# Designing a nanobody against an HdeA/HdeB family protein

The target, an HdeA/HdeB family protein from Rhodobacterales: MTRIALALLLLATPALAQETKEASCGYQAQVIRAIQEARMDRVKLRDVMKVIVASNPPWPANYSKAIPTYAPWVYDQKMRDLRKTDLGTSFEQQCLEQWELIQEQQKQLGN

The starting nanobody, numbered sequentially along its chain: QVQLQESGGGLVQAGGSLRLSCAASGNISGIVFMGWYRQAPGKEREFVAGILMDQPGYADSVKGRFTISRDNAKNTVYLQMNSLKPEDTAVYYCAAFSFPDIDLYWGQGTQVTVSS

A model of the two together, with the target as the first chain:
């Protein structure tokens, strides 16, 4: 007689899990990309936070705190450059590269 | 944890210049944004200038008059303020954004007063 024990899988909420560097860089990149899209759609700077939050963005809600930080900087970039460059991809790449540099330094100090 | 220390504020006559400095210390390796914000009495804190991805950005009200720069060797950001106006009177705050933290780190602020 085979007894199948039903293991109750407790799903942890995102608020209980600590994000990896890849996830943190990715979420911040999504925030910057959303701001860039709002700028290209000609959403006024004073409205950008409300517009983005109302869109039910895919990142954990606490990352929306970065919108007022990044938005004025994004809005000052030349529109010509915004149409040609994905700022989210550029940010994510630099964010991940900076994390690798930190880890390499710690390995060398820890040896 | 990041600590930010501003300096360079003071009293200056309209048309004059000041240079603000902000030195970062602590766990500075994760800093991806550094910038300046200001708060005049009775007003909300507003963006002045910032550096993200090695590119400067400015508020419309300061373009052409203010220049932000960064000295990575000293972990310091500067705000050169030229052609100052009485409307620039405010407490100027340095701010930094450092992954993986999602909140800004703030300095204590430095007073800039522009008189006629």
């Amino acid at each position: 007689m085979t007894r199948i024990a039903l293991a109750l899988l407790l799903l942890a909420t995102p608020a209980l899990a600590q994000e990896t560097k890849e996830a943190s860089c990715g979420y911040q990149a999504q925030v910057i990309r959303a701001i860039q899209e709002a700028r290209m759609d000609r959403v006024k700077l004073r409205d950008v936070m409300k517009v983005i939050v109302a869109s039910n963005p895919p990142w954990p809600a606490n990352y929306s705190k970065a919108i007022p930080t990044y938005a004025p900087w994004v809005y000052d970039q030349k529109m010509r450059d915004l149409r040609k460059t994905d700022l989210g991809t550029s940010f994510e790449q630099q964010c991940l590269e900076q994390w690798e540099l930190i880890q390499e330094q710690q390995k060398q100090l820890g040896n | 944890q990041v600590q930010l220390q501003e300096s360079g504020g003071g009293l200056v006559q309209a048309g004059g210049s000041l240079r603000l400095s902000c030195a970062a210390s602590g766990n500075i390796s994760g800093i991806v944004f550094m910038g300046w914000y200001r708060q005049a009495p009775g007003k909300e804190r507003e963006f002045v200038a910032g550096i993200l991805m090695d590119q400067p950005g400015y508020a419309d009200s300061v373009k052409g008059r203010f220049t932000i720069s960064r000295d990575n060797a000293k972990n310091t950001v500067y705000l050169q303020m030229n052609s100052l106006k009485p409307e620039d009177t405010a407490v100027y705050y340095c701010a930094a954004f450092s992954f993986p933290d999602i909140d800004l780190y703030w300095g204590q602020g430095t007073q800039v007063t522009v008189s006629s």

Every structure and binding outcome here was predicted by computer, and none was measured.

## Step 1: G50W, G57A and L104E

Predicted affinity for the G50W, G57A and L104E variant fell sharply, and no reliable pose emerged. Both CDR2 glycines had grazed the target's W73, while L104 in CDR3 had rested on its T69. A bulky tryptophan or a new charge may have fitted poorly, but the effects could not be separated.

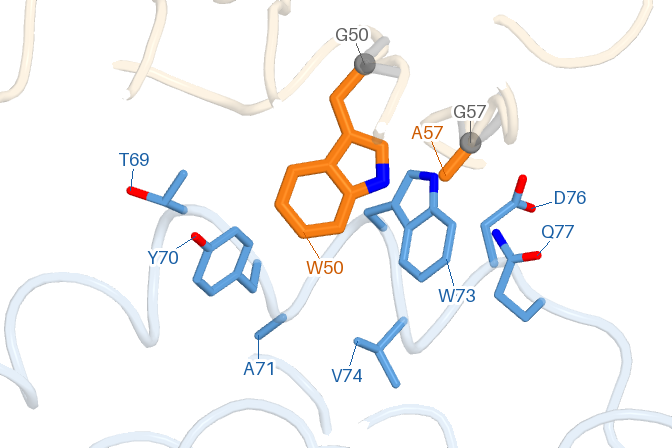
G50W and G57A laid onto the earlier pose near the target's W73, D76 and Q77, with old side chains gray, new ones orange and target residues blue. Dashes in these pictures mark polar contacts in a single prediction; the description keeps to bonds found in a majority of the models.

## Step 2: M53F, G57S and F97W

Modeled together, M53F, G57S and F97W appeared to impair binding. The pose shifted. In CDR2, F53 traded the target's W73 and S90 for C95 and Q98, keeping F91 and Q94, and S57 met its P72. In CDR3, F97 had sat against the target's A66, T69 and Y70, but W97 only brushed Q28 and Y70. That looser fit, plus a lost backbone hydrogen bond from the binder's I31 to the target's Q98, may explain the decline.

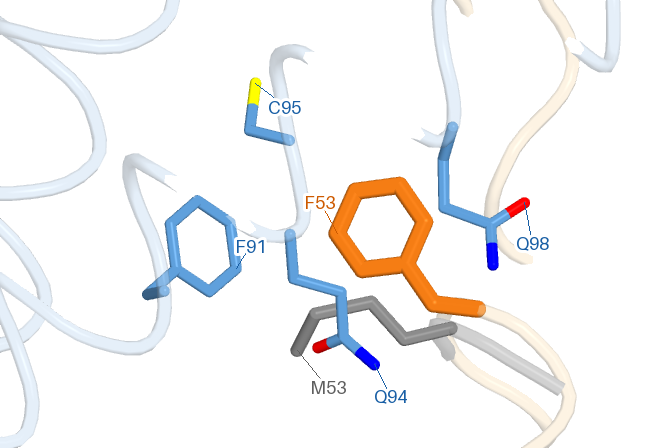
M53F by the target's F91, Q94, C95 and Q98, with the old binder laid onto the new pose.

## Step 3: M53R, G57Y and D103E

Binding was evaluated for M53R, G57Y and D103E, which hurt it badly in the prediction and left no trustworthy pose. Arginine put a charge where methionine had touched the target's aromatic W73 and F91, and tyrosine added bulk at 57. Glutamate lengthened the CDR3 side chain that had formed a salt bridge with the target's K65. Any of these could have contributed.

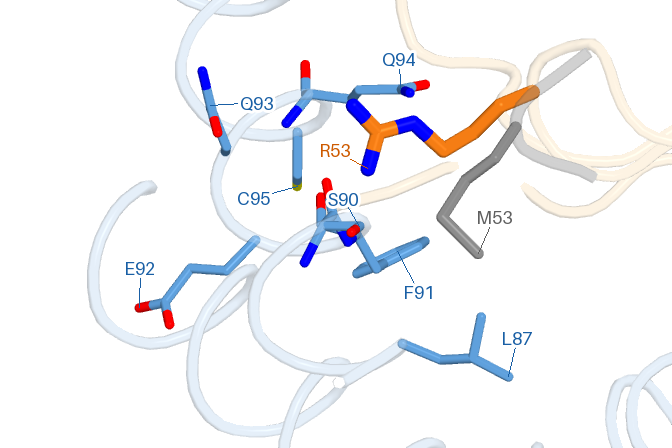
M53R laid onto the earlier pose near the target's S90, F91 and Q94.

## Step 4: G57A and I102R

With G57A and I102R, predicted affinity dropped steeply and the complex could not be placed with confidence. Alanine added only a methyl group. Arginine replaced a hydrophobic CDR3 contact with the target's N62 and Y63, making it the likelier, though unproven, cause.

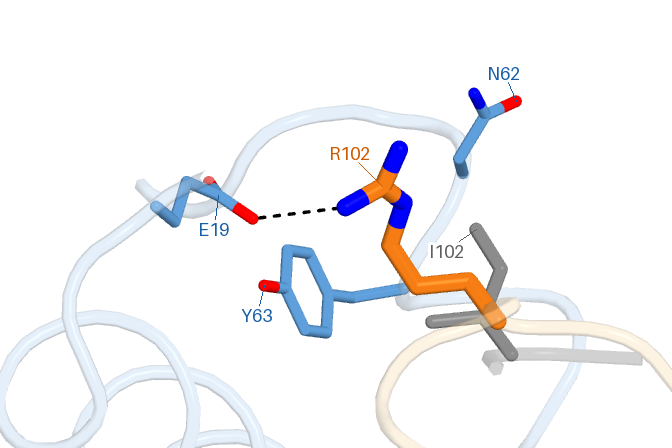
I102R near the target's E19, N62 and Y63.

## Step 5: F33Q, L52F and Q55I

The model of F33Q, L52F and Q55I suggested far weaker binding, with no dependable pose. F33 in CDR1 had covered the target's T69. In CDR2, L52 had nestled against its Y70, W73 and F91, and Q55 had leaned on W73. The mutations reshaped all these contacts at once, so blame could not be assigned.

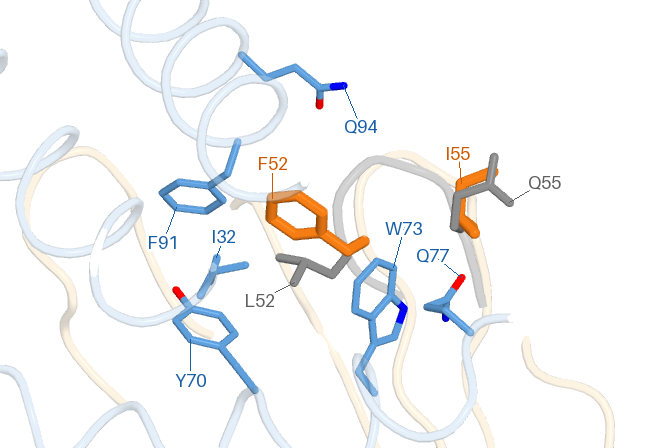
L52F and Q55I laid onto the earlier pose near the target's Y70, W73 and F91.

## Step 6: F33T, F99V and I102Y

Evaluating F33T, F99V and I102Y gave a large predicted loss and no convincing pose. The binder gave up two rings, one against the target's T69 and one, in CDR3, against its C95 and W99. Smaller replacements may have left gaps, while tyrosine may have crowded the target's N62 and Y63.

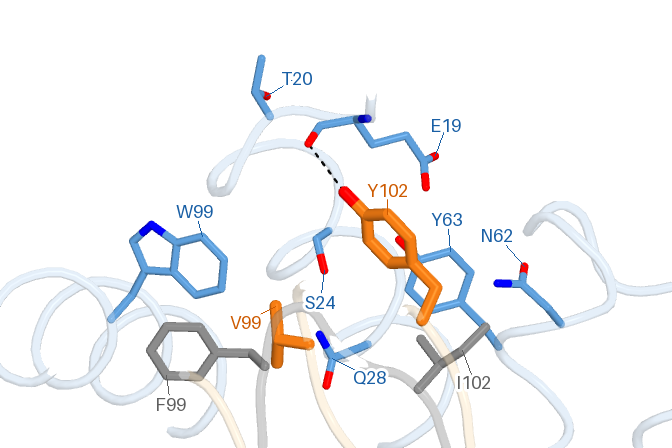
I102Y and F99V near the target's N62, Y63 and W99.

## Step 7: F33L and L104I

Predicted affinity went far down for F33L and L104I, again without a reliable pose. Both original residues had touched the target's T69. Since the replacements were hydrophobic too, shape may matter here as much as greasiness.

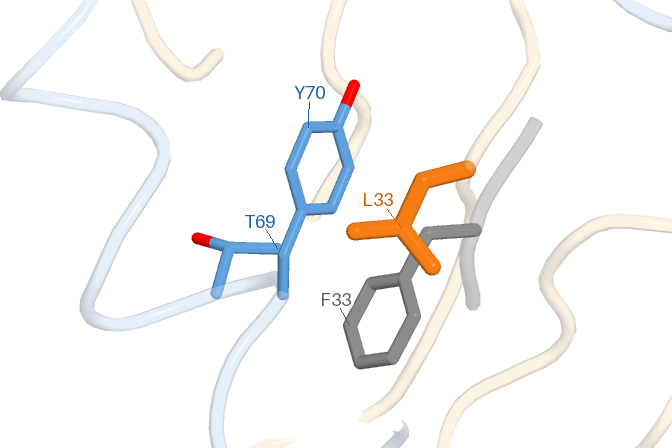
F33L beside the target's T69 and Y70.

## Step 8: L52I, P56S and D103Y

When L52I, P56S and D103Y were modeled, binding appeared severely impaired and the pose was uncertain. Isoleucine moved the branch point of a side chain facing the target's aromatic rings. Serine may have loosened CDR2, where P56's backbone had hydrogen-bonded to the target's Q77, and tyrosine could not sustain the salt bridge with its K65.

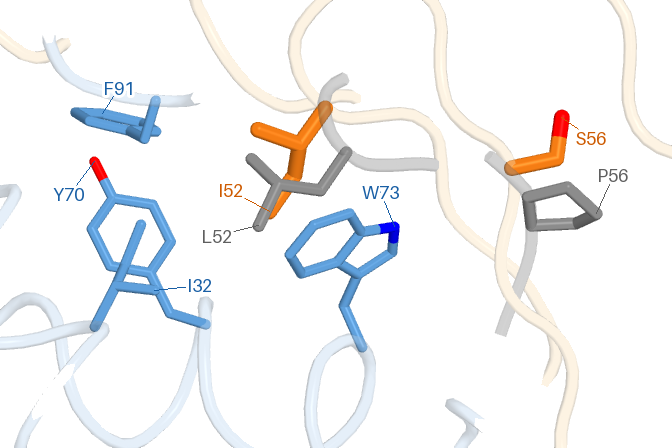
L52I and P56S with the target's Y70, W73 and F91.

## Step 9: L52P, F99T and I102V

L52P, F99T and I102V together neither helped nor hurt predicted binding, so they were not kept. In a shifted pose, P52 held the target's Y70 and W73 but lost F91, and V102 preserved the contacts with its N62 and Y63. T99 left the target's C95, stayed on W99, reached Y63 and hydrogen-bonded to S24. The gains plausibly offset the losses.

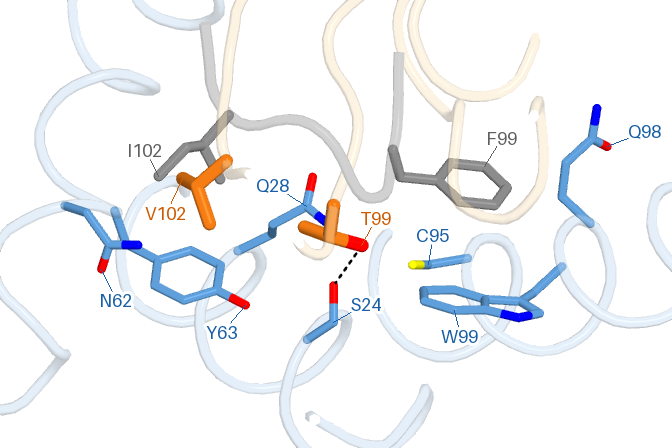
F99T and I102V near the target's S24, N62, Y63 and W99.

## Step 10: M53Y, F99L and D103L

Predicted affinity for M53Y, F99L and D103L plunged, and no credible pose was found. Tyrosine brought a rigid ring and a hydroxyl toward the target's F91, while the leucines removed a ring beside its W99 and the charge paired with its K65. Their separate costs remained unknown.

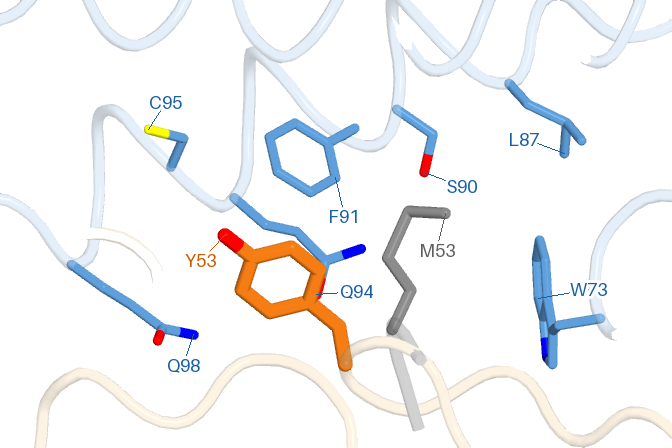
M53Y near the target's W73, F91 and Q94.

## Step 11: G57R

Modeled alone, G57R appeared to enhance binding, and it entered the working design. Where glycine had made only glancing contact, arginine lay along the target's P72 and W73 and formed a salt bridge with D76. Its long stem and positive tip seemed to suit this partly hydrophobic, partly acidic patch. The pose also shifted, bringing the binder's F33 onto the target's W73 and taking its framework residue F47 off P72.

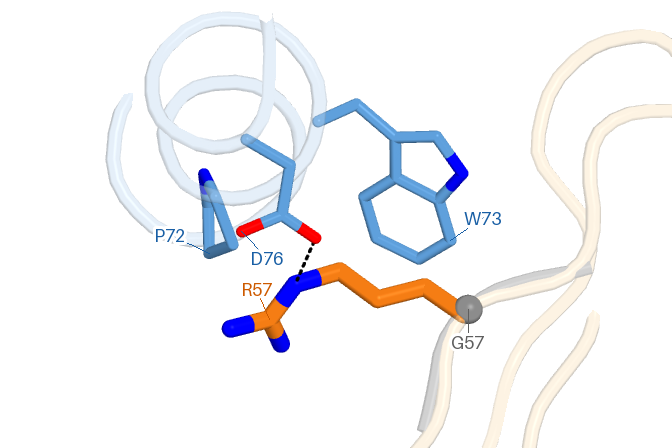
G57R by the target's P72, W73 and D76, with the old binder laid onto the new pose.

## Step 12: S29L, F97W and P100V

Binding was computed for S29L, F97W and P100V, which helped it, and all were carried forward. As the pose shifted, CDR1 position 29 moved from the target's W99 to its I102. In CDR3, V100 settled on the target's W99, whereas proline had merely skimmed E19.

W97 kept phenylalanine's contacts with the target's K65 and A66, added T69 and Y70, and hydrogen-bonded to Y70, something tryptophan's ring NH allows. The same mutation had fitted loosely in step 2, so its surroundings probably mattered.

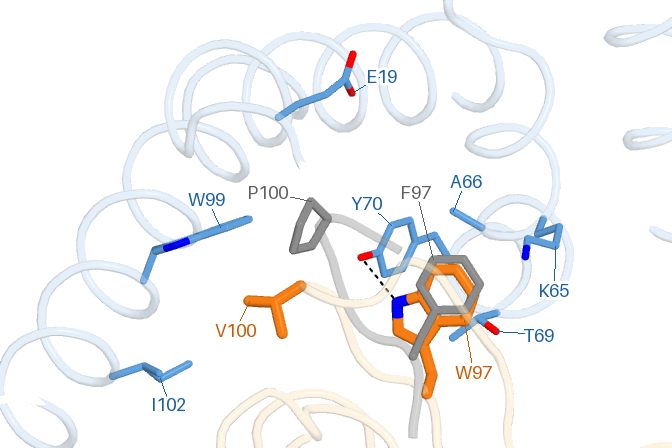
F97W and P100V near the target's K65, A66, T69, Y70 and W99.

## Step 13: F99N

Predicted affinity went down with F99N. The binder's F99 had by now lain against the target's C95, Q98, W99 and I102, with a backbone hydrogen bond to Q28. Asparagine made only faint contacts. Threonine had found other partners in step 9, but this small polar residue apparently found nothing to replace the ring's packing.

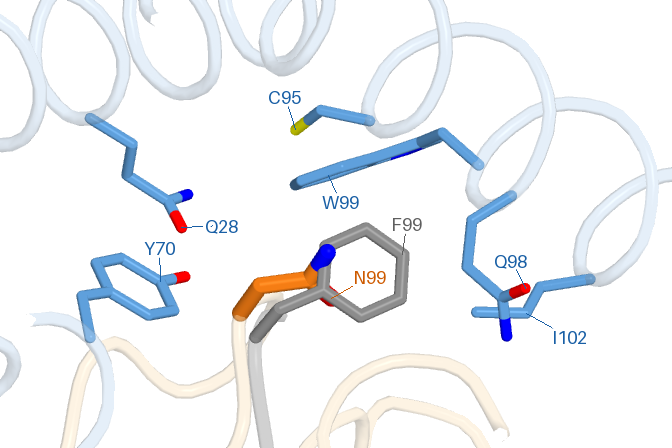
F99N among the target's Q28, C95, Q98, W99 and I102.

## Step 14: V32I, P56V and R57S

In the model, V32I, P56V and R57S appeared to strengthen binding, and they joined the working design. The longer I32 in CDR1 reached the target's Y70, where valine had lacked a stable contact. V56 stayed peripheral. S57 kept the target's P72 but gave up W73 and the D76 salt bridge.

In the binder's framework, Y37 gained packing and a backbone hydrogen bond at the target's P68, and F47 returned to P72. These gains may have outweighed the lost charge pair.

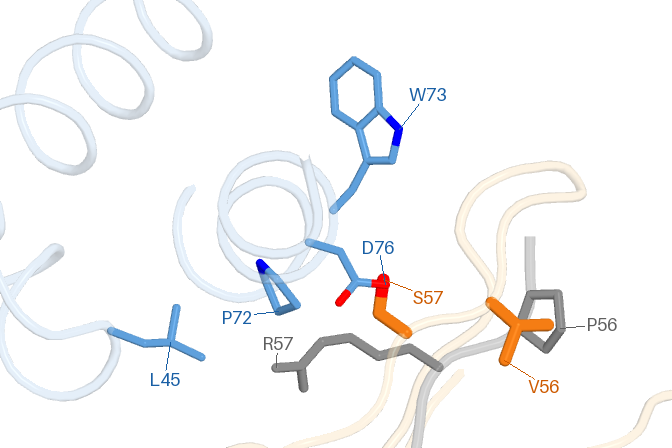
R57S and P56V near the target's P72, W73 and D76.

## Step 15: Q55Y and Y58K

Evaluated together, Q55Y and Y58K made no clear difference to predicted binding and were set aside. Y55 retained glutamine's contact with the target's W73 and added a hydrogen bond to D76. In the same loop, Y58 had only brushed D76, and lysine found no lasting partner. The contacts did not explain why the extra bond brought no gain.

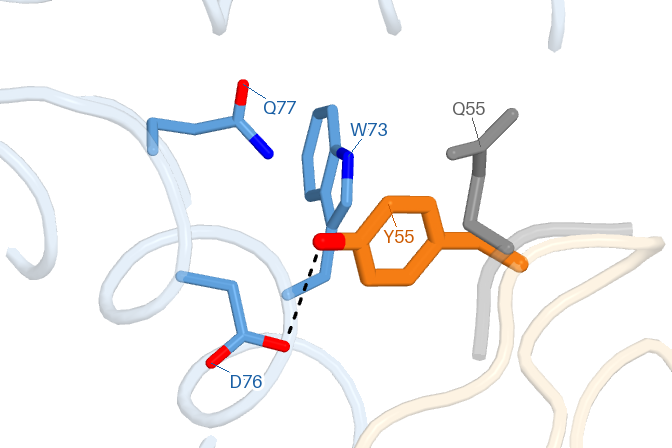
Q55Y beside the target's W73, D76 and Q77.

## Step 16: L52Y

Predicted affinity stayed about the same with L52Y, so leucine remained. Tyrosine kept the target's Y70 and W73 and also reached F91. The site evidently had room for a ring, though the added contact brought no clear benefit.

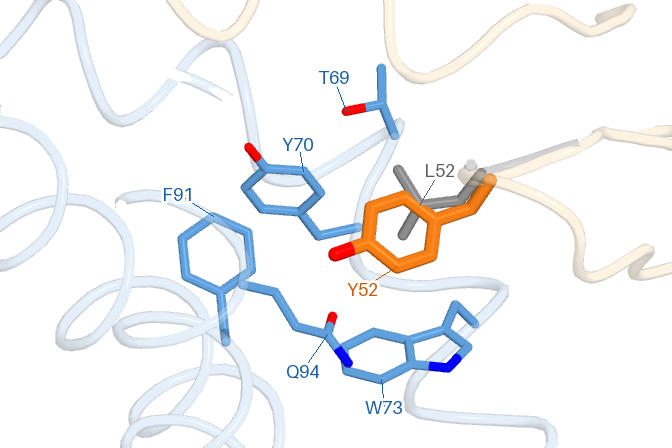
L52Y among the target's Y70, W73 and F91.

## Step 17: Y58A

Modeling Y58A appeared to leave binding unaffected, and it was not adopted. Tyrosine and alanine both only grazed the target's D76, suggesting that the ring contributed little.

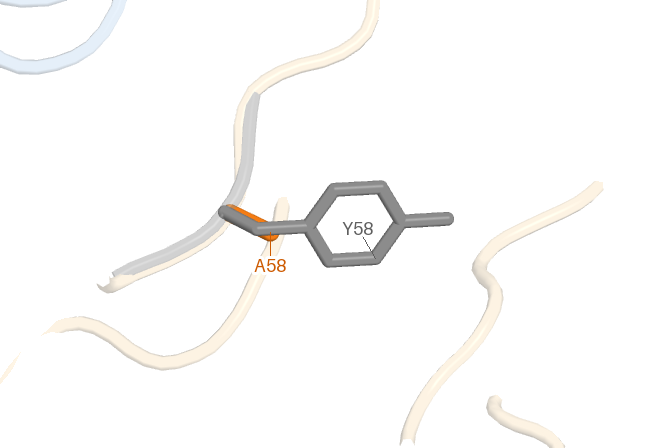
Y58A, with no target residue close enough to be drawn.

## Step 18: M53F and S98D

Binding was evaluated for M53F and S98D, which improved the prediction, and both were kept. M53 had come to make only light contact with the target's Q94, whereas the broad ring of F53 spanned its F91, Q94, Q98 and I102. Neither serine nor aspartate at CDR3 position 98 touched the target consistently. That pointed to F53, although an indirect effect of D98 remained possible.

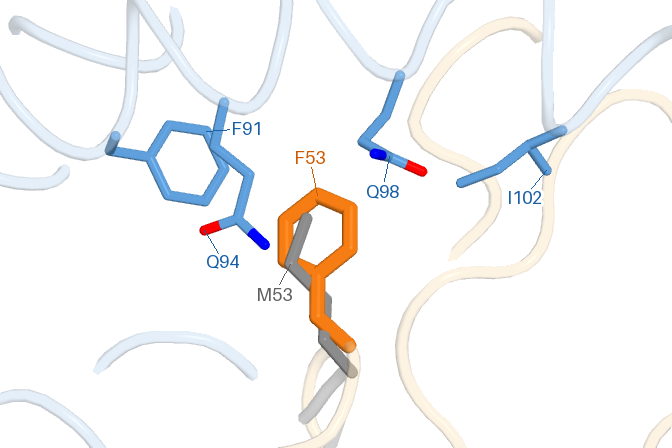
M53F against the target's F91, Q94, Q98 and I102.

## What the predictions favor against this target

The best design came from step 18 and carried S29L, V32I, M53F, P56V, G57S, F97W, S98D and P100V. It had a confidently modeled interface and was predicted to bind far better than the start.

Its sequence: QVQLQESGGGLVQAGGSLRLSCAASGNILGIIFMGWYRQAPGKEREFVAGILFDQVSYADSVKGRFTISRDNAKNTVYLQMNSLKPEDTAVYYCAAWDFVDIDLYWGQGTQVTVSS

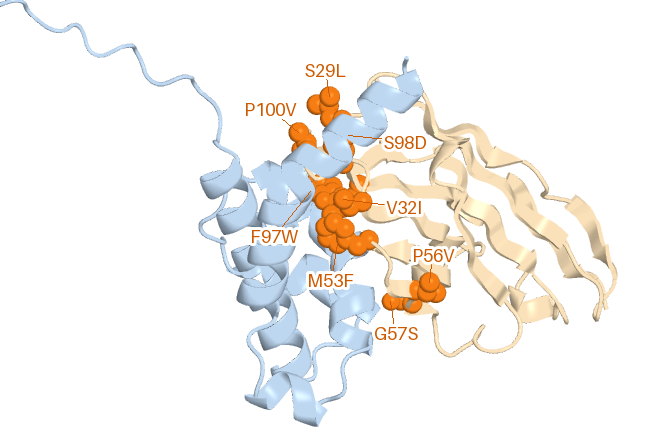
The final complex, with the target pale blue, the binder pale orange and side chains that differ from the start as orange spheres.

The predictions favor hydrophobic and aromatic side chains over two helical patches. On the first, the binder's W97, I32, F33 and L52 covered the target's K65, A66, T69, Y70 and W73, with framework Y37 and F47 on its P68 and P72. On the second, the binder's F53, F99 and V100 covered the target's F91, Q94, C95, Q98, W99 and I102. Rings at 53 and 97 belonged to improvements only once other mutations were in place.

Around these patches, the models favor a branched hydrophobic residue at binder position 102 and aspartate at 103, paired with the target's K65. Position 57 could engage the target's D76 through arginine's salt bridge or, as in the final design, serine's hydrogen bond. Position 58 seemed indifferent, and extra bulk at 52 brought no clear gain.

The clearest thing to avoid is asparagine at binder position 99, which weakened predicted binding on its own. Replacing the binder's F33, D103 or L104, or putting arginine or tyrosine at 53 or 102, always accompanied large predicted losses, though only in combination with other mutations.